Student: What is the target, and where does the binder sit?

Tutor: It is a bacterial DUF3489 domain-containing protein. The binder, an antibody Fv, sits on a largely helical surface and its adjoining loops. All structures and binding effects here are computed predictions, not measurements.

Student: These are the starting sequences, numbered sequentially along each chain.

Target: MASEKIEVENVNHPGKTNRVDAAKYRAARAAMLKLLPKKAPGMTQHEMMVAMRDALPESLFPGTTTSWWMKTVQLDLEAKGLVVREATKPLRWRKK

Binder: VH: EVQLVQSGAEVKKPGESLKISCKGSGYTSTKLWIGWVRQMPGKGLEWMGIIFLDSGIKRYSPSFQGQVTISADKSITTAYLQWSSLKASDTAMYYCARRDLPPDLDYWGQGTLVTVSS VL: DIVMTQTPLSSPVTLGQPASISCRSSQSLLFDDGTHMLSWLQQRPGQPPRLLIYDASNRASGVPDRFSGSGAGTDFTLKISRVEAEDVGVYYCMQYFSSLRTFGGGTKVEIK

The predicted pose of the binder on its target:
């Protein structure tokens, strides 16, 4: 059976979408939303990547693919207004 | 003050079950990761696994997968490490440690000595 | 698994003199943001481990400035500029580049 795909956005490229594996996207999205705080200033990409490695099943995310999925989900949720970027050094993200 | 307080020392026989605890205090959030580390007598440190208290998301070291159960009760900010059937080779000091990035494992509990004698 | 190799196994030092501990990883610990995902832990006799250094070179809260970390890629060093009596114990490096954390074998620091 062909794997289901879903469209994702990227806050850096308004109006463009990409098609990604739906099962992987949904798992990564669920994990990110459980991990991100609502309280400012939030988490850096480094902090989120480490947390996501612990949260995601190896069978679905083998090797080092977690970083790609973290960035993919973050950019999509930011485009949809569910994740907010804080102008700290380094940059931080939180739930809206 | 942030603290991790572990349950007291245990003396057990092979085949008995055991559940030890690690309670966090001084936290205002359940977004807390607790890892478990084994130290066998006179030996170094071994990673066992980690749990996110808020949701119960957890990950085992392959060496400990199926050998122990890691669980949590977020209502009392507590993580657990559990054996269904202890072996003499389980004799060790067991530490819990917090992950609060950026630093990983920045606060450690006092340890729980588990002695399993035949 | 990422193998962590510490040297020396034992480091007897004269009080007030420097100590240097080496840690080598079997693969790079460099994350794509430039961070080296390596920590140093101290375990005093009869005590739990204590975080000293994270991200290779950052001192943890409350750690004296006589402790410093350096290194990159696969080669890392912990230095104690002037060893004090309270520094006796075993020092471990730990990598968290992988979800499977691994530790060095430890280096015992003792006063001679």

VH Trp33 lies against target Leu35, Ala51, Asp54 and Ala55. What does Trp33Gly do?

Tutor: The mutant is predicted to bind far worse than the start, which remains the current lead. No reliable pose emerges, probably because glycine leaves this mostly nonpolar patch uncovered.

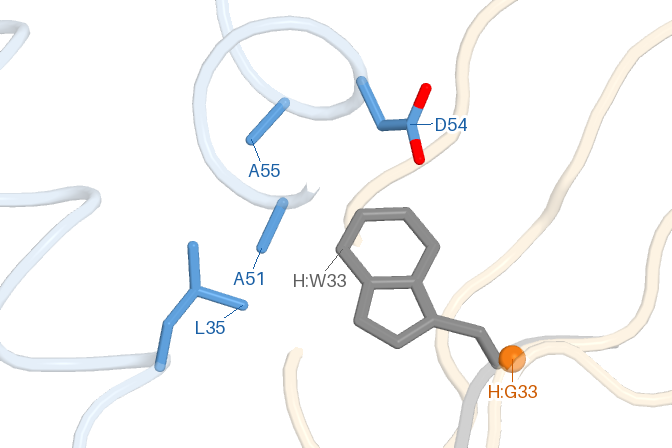
VH Trp33Gly beside target Leu35, Ala51, Asp54 and Ala55, with the old side chain gray, the new orange and the target blue. Each close-up shows one of several predicted models, with close polar atoms joined by dashes; the discussion ignores those that don't recur across predictions.

Student: VH Lys31 hydrogen-bonds to the backbone of target Lys34 and sits near target Lys95. What about Lys31Trp?

Tutor: Predicted binding is about the same, so lysine stays. Tryptophan rests on target Lys34, Leu35 and Leu36, perhaps making up for the lost hydrogen bond.

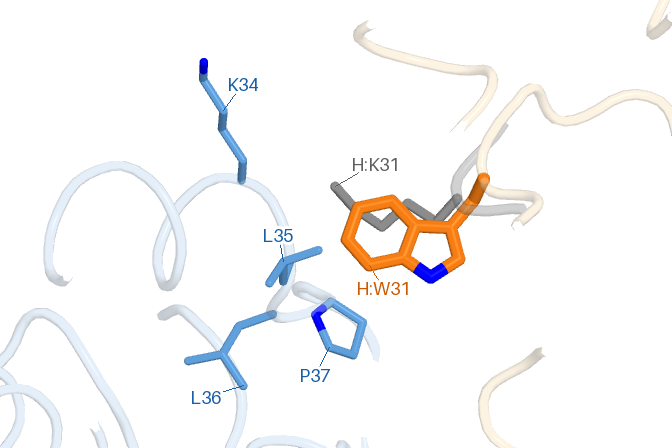
VH Lys31Trp with target Lys34, Leu35, Leu36 and Pro37.

Student: And VH Gly56Ser/VL Ser99Ala? The glycine has no stable target contact, while the serine touches target Arg53.

Tutor: The pair is predicted to bind better and becomes the current lead. VH Ser56 makes no lasting contact and VL Ala99 still touches Arg53, so the contacts explain little, and neither mutation can be credited alone.

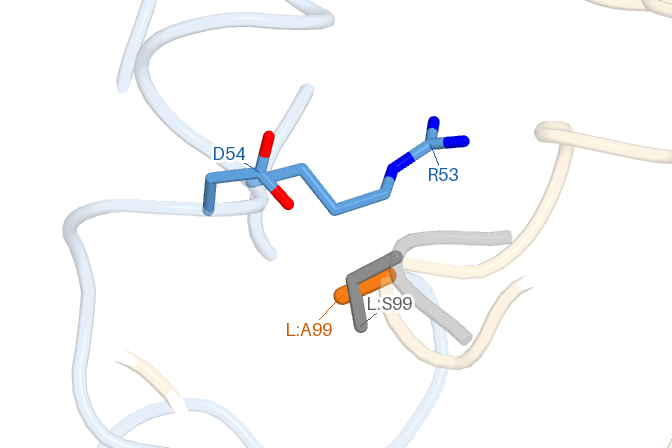
VL Ser99Ala with target Arg53 and Asp54.

Student: VL Phe97 hydrogen-bonds through its backbone to target Arg53. How does Phe97Arg fare?

Tutor: It is predicted to bind better and is carried forward. The backbone bond persists while contacts shift elsewhere: VH Ser55 meets target Lys34, VL Phe31 and Asp33 reach target Val50 and His46 respectively, and VL Asp32 loses its salt bridge to target Lys71. The benefit may be indirect.

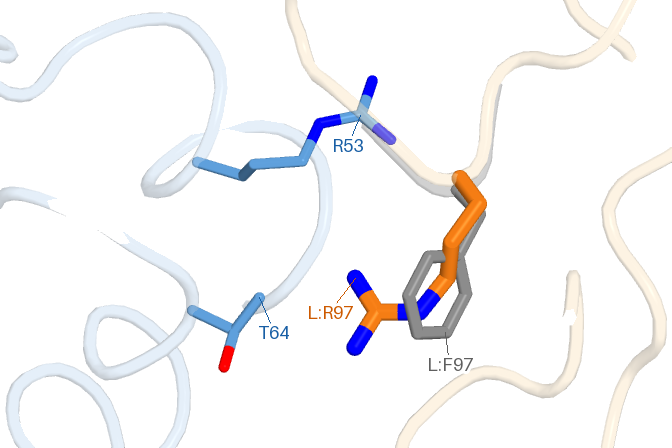
VL Phe97Arg with target Arg53 and Thr64.

Student: VH Pro102 only grazes target His46. What happens with Pro102Asn?

Tutor: This mutant is predicted to bind better and takes over as the current lead. Asparagine also just grazes His46, but VH Lys31 gains target Leu36, and VH Leu101 trades target Val50 for Met43. Replacing the rigid proline may let the loop settle differently.

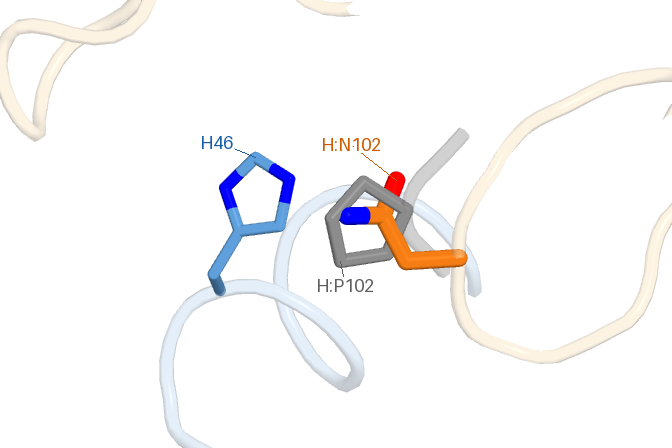
VH Pro102Asn with target His46.

Student: VL Phe31 covers target His46, Met49 and Val50. What of Phe31Leu?

Tutor: Predicted binding hardly changes, and phenylalanine stays. Leucine keeps only the Met49 contact, suggesting that a smaller hydrophobic group suffices.

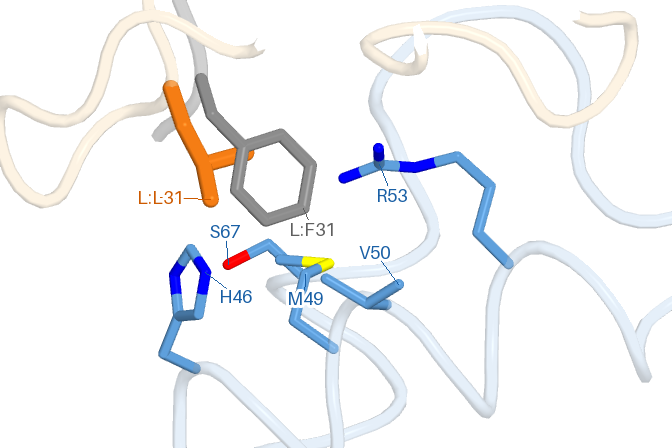
VL Phe31Leu with target His46, Met49, Val50, Arg53 and Ser67.

Student: VL Asp33 touches and hydrogen-bonds to target His46. How does Asp33Glu compare?

Tutor: It is predicted to bind worse and is dropped. Glutamate has no stable target contact despite carrying the same charge, so its extra carbon probably misplaces the carboxylate.

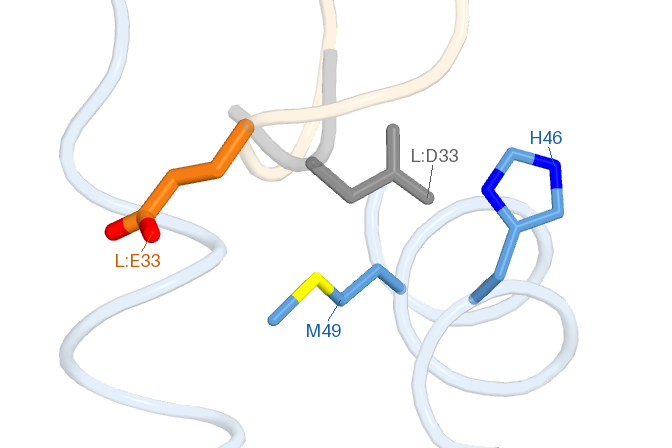
VL Asp33Glu with target His46 and Met49.

Student: VH Asp54 brushes target Lys34. What does Asp54Trp do?

Tutor: Aspartate stays, because the mutant is predicted to bind worse. Tryptophan finds no steady partner, and VH Lys31 loses target Leu36 and Pro37. The added bulk may disturb nearby loops, or the negative charge may be useful near Lys34.

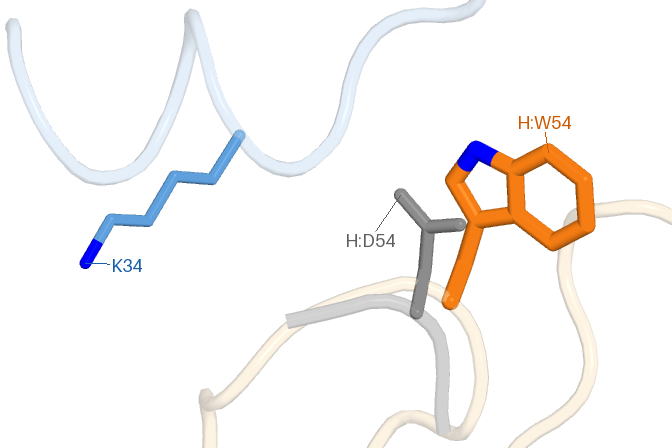
VH Asp54Trp with target Lys34.

Student: And VH Asp54Trp/VL Arg97His, changing both that aspartate near target Lys34 and the arginine whose backbone bonds to target Arg53?

Tutor: Together they are predicted to bind worse than the current lead, and neither is kept. Tryptophan skims Lys34, histidine retains the backbone bond, and VH Lys31 again loses target Leu36 and Pro37. Tryptophan is unfavorable alone, so histidine need not be to blame.

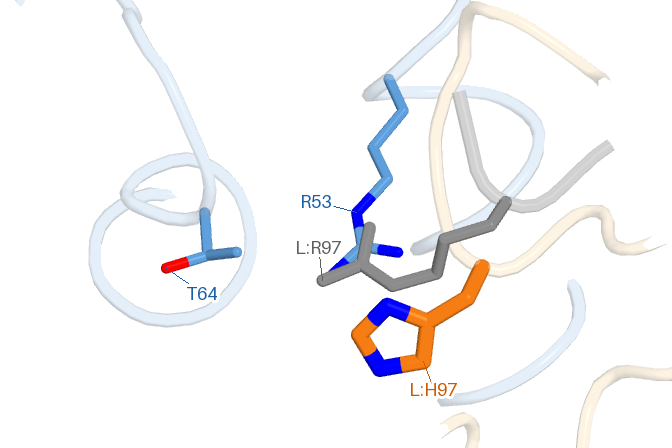
VL Arg97His with target Arg53 and Thr64.

Student: What about VL Arg97Tyr alone, at that same backbone contact with target Arg53?

Tutor: It is predicted to bind about as well, so arginine remains. The bond survives, as it does with every residue tried here. Positive charge seems unnecessary, and the contacts do not clearly explain why phenylalanine does less well.

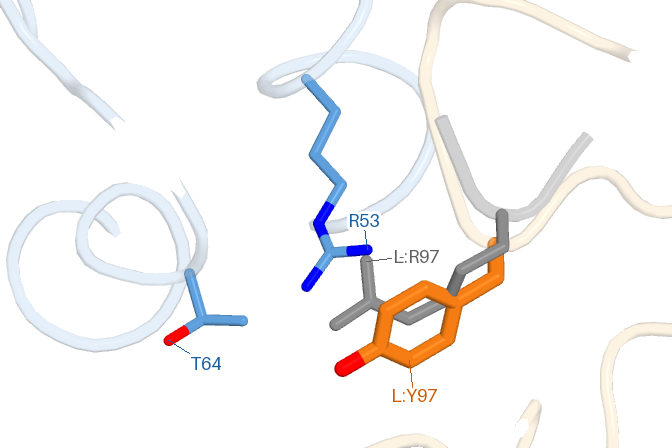
VL Arg97Tyr with target Arg53 and Thr64.

Student: VL Thr35 rests against target His46. How does Thr35Ile do?

Tutor: It becomes the current lead, as it is predicted to bind better. Isoleucine keeps that contact, and VL Asp33 gains one with target Met49. A larger, nonpolar side chain may fit the histidine ring more snugly.

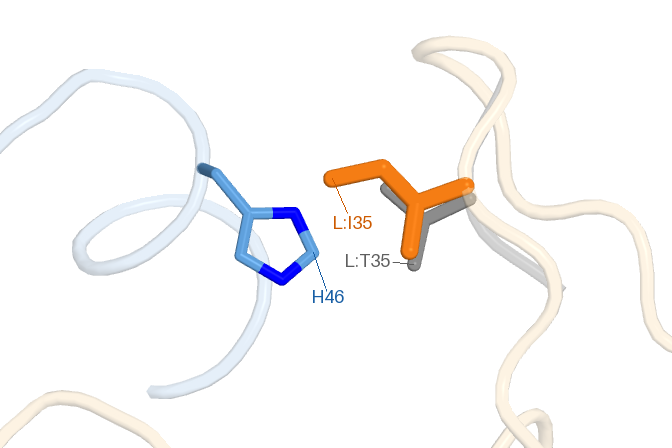
VL Thr35Ile with target His46.

Student: VL Ser98 makes only glancing contact with target Arg53. What about Ser98Asp?

Tutor: The prediction is essentially unchanged, and serine stays. Aspartate hardly reaches Arg53 either, probably too little for their opposite charges to matter.

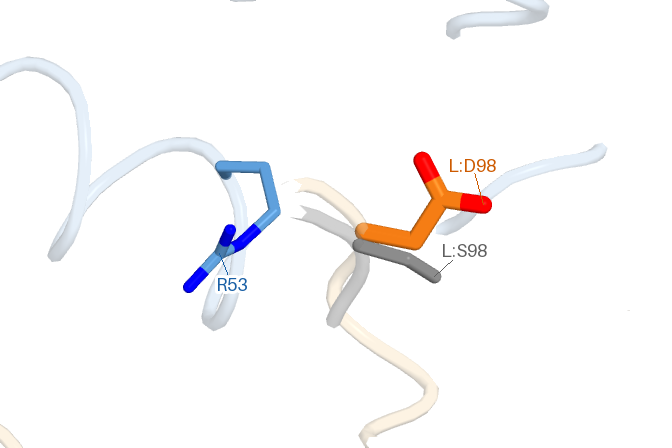
VL Ser98Asp with target Arg53.

Student: VH Phe52 sits against target Leu35. What happens with Phe52Ser?

Tutor: The mutant is predicted to bind far worse and is set aside. Serine holds no steady contact, and VH Lys31 loses its hold on target Lys34, Leu36 and Pro37. The ring likely both covers Leu35 and supports neighboring contacts.

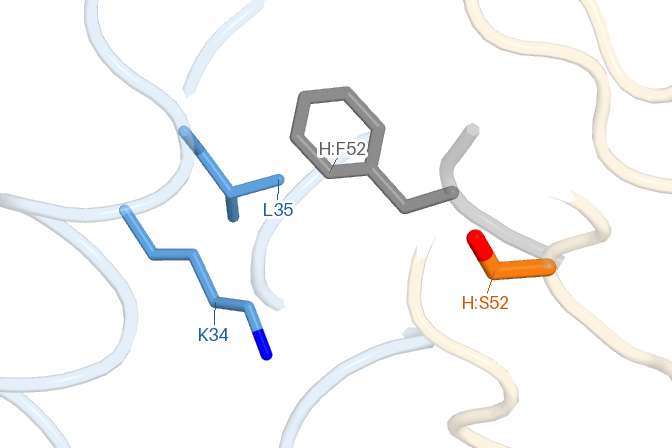
VH Phe52Ser with target Lys34 and Leu35.

Student: VH Arg59 bonds to the backbones of target Arg53 and Leu56, touches target Asp54 and forms a salt bridge with target Glu58. VH Leu101 contacts target Met43 and Glu47. What does VH Arg59Asn/Leu101His do?

Tutor: Predicted binding is comparable, so the current lead stands. Asparagine bonds only to the backbone of target Asp54, while histidine keeps leucine's partners. Arginine's network appears replaceable, at least in this pairing.

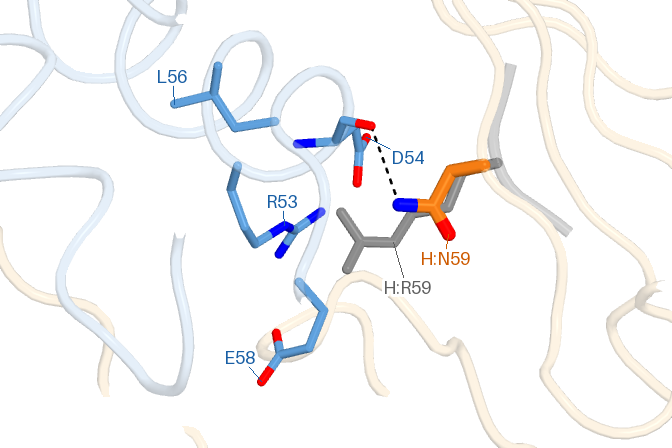
VH Arg59Asn with target Arg53, Asp54, Leu56 and Glu58.

Student: And VH Leu101Asn, at that contact with target Met43 and Glu47?

Tutor: It is predicted to bind much the same and is not adopted. Asparagine touches both residues too, suggesting that this position need not be hydrophobic.

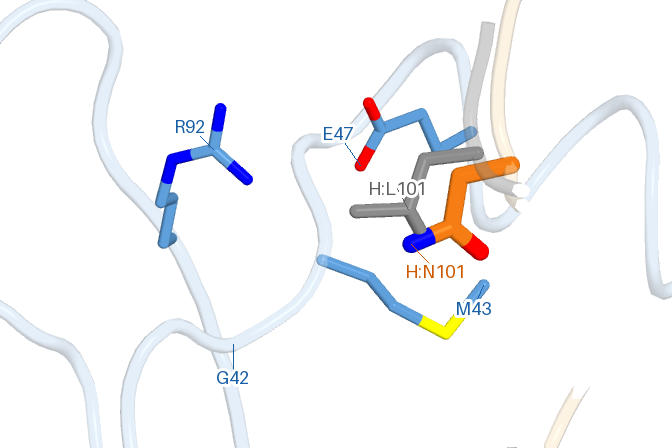
VH Leu101Asn with target Gly42, Met43, Glu47 and Arg92.

Student: The backbone of VL Tyr96 hydrogen-bonds to target Arg53. How about Tyr96Glu?

Tutor: There is little predicted difference, and tyrosine stays. Glutamate makes the same bond, which presumably depends little on the side chain.

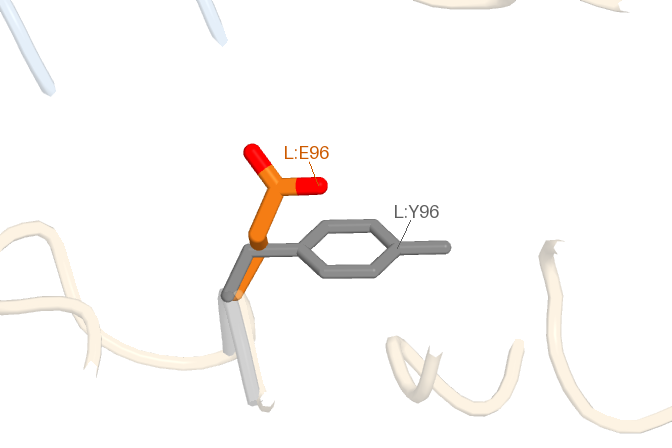
Close-up of VL Tyr96Glu.

Student: VH Lys31 bonds to the backbone of target Lys34 and touches target Leu36 and Pro37, while VL Arg97 has its backbone bond to target Arg53. What of VH Lys31Ser/VL Arg97Phe?

Tutor: This pair is predicted to bind worse and is not kept. Serine has no stable contact, while phenylalanine retains the bond and adds target Thr64. Both could contribute, since serine lacks the reach of lysine or tryptophan, and phenylalanine reverses a favorable mutation.

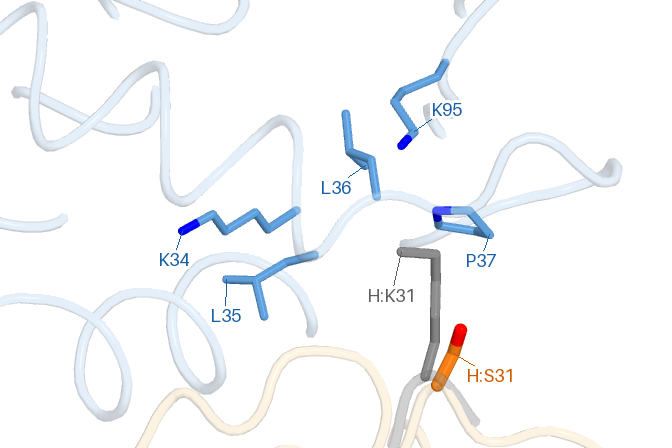
VH Lys31Ser with target Lys34, Leu35, Leu36, Pro37 and Lys95.

Student: Which design ranks highest overall?

Tutor: The one carrying VH Gly56Ser/Pro102Asn and VL Thr35Ile/Phe97Arg/Ser99Ala. It is predicted to bind far better than the start, with a confidently modelled interface.

Its sequence: VH: EVQLVQSGAEVKKPGESLKISCKGSGYTSTKLWIGWVRQMPGKGLEWMGIIFLDSSIKRYSPSFQGQVTISADKSITTAYLQWSSLKASDTAMYYCARRDLNPDLDYWGQGTLVTVSS VL: DIVMTQTPLSSPVTLGQPASISCRSSQSLLFDDGIHMLSWLQQRPGQPPRLLIYDASNRASGVPDRFSGSGAGTDFTLKISRVEAEDVGVYYCMQYRSALRTFGGGTKVEIK

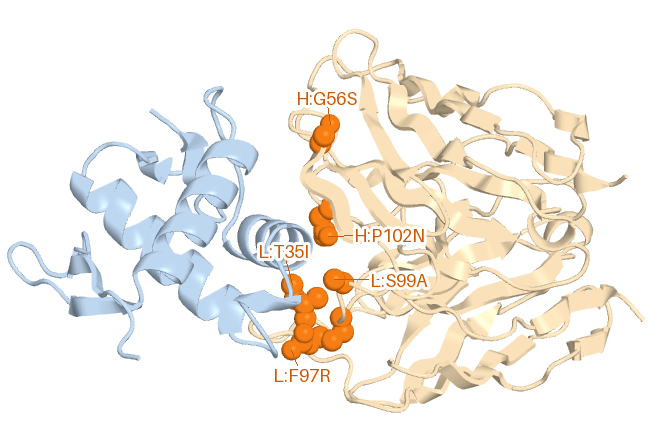
The final complex, with the target pale blue, the binder pale orange and side chains that differ from the start as orange spheres.

Student: So what does this target want from a binder?

Tutor: Above all, the predictions favor large aromatics at VH 33 and 52, covering the patch around target Leu35. Beside target His46, they favor aspartate at VL 33 and isoleucine at VL 35, with phenylalanine or leucine at VL 31 against target Met49. At VH 31, either lysine or tryptophan reaches the stretch around target Lys34.

Target Arg53 is held by the backbones of VL 96 and 97, with arginine or tyrosine preferred at 97. Target Asp54 forms a salt bridge with VL Arg101, which no mutant tests. Positions with little contact also count, as asparagine is favored over proline at VH 102, whereas VH 101 and VL 96 and 98 tolerate the changes tried.

The predictions argue against shrinking the two VH aromatics, lengthening VL Asp33 or putting tryptophan at VH 54.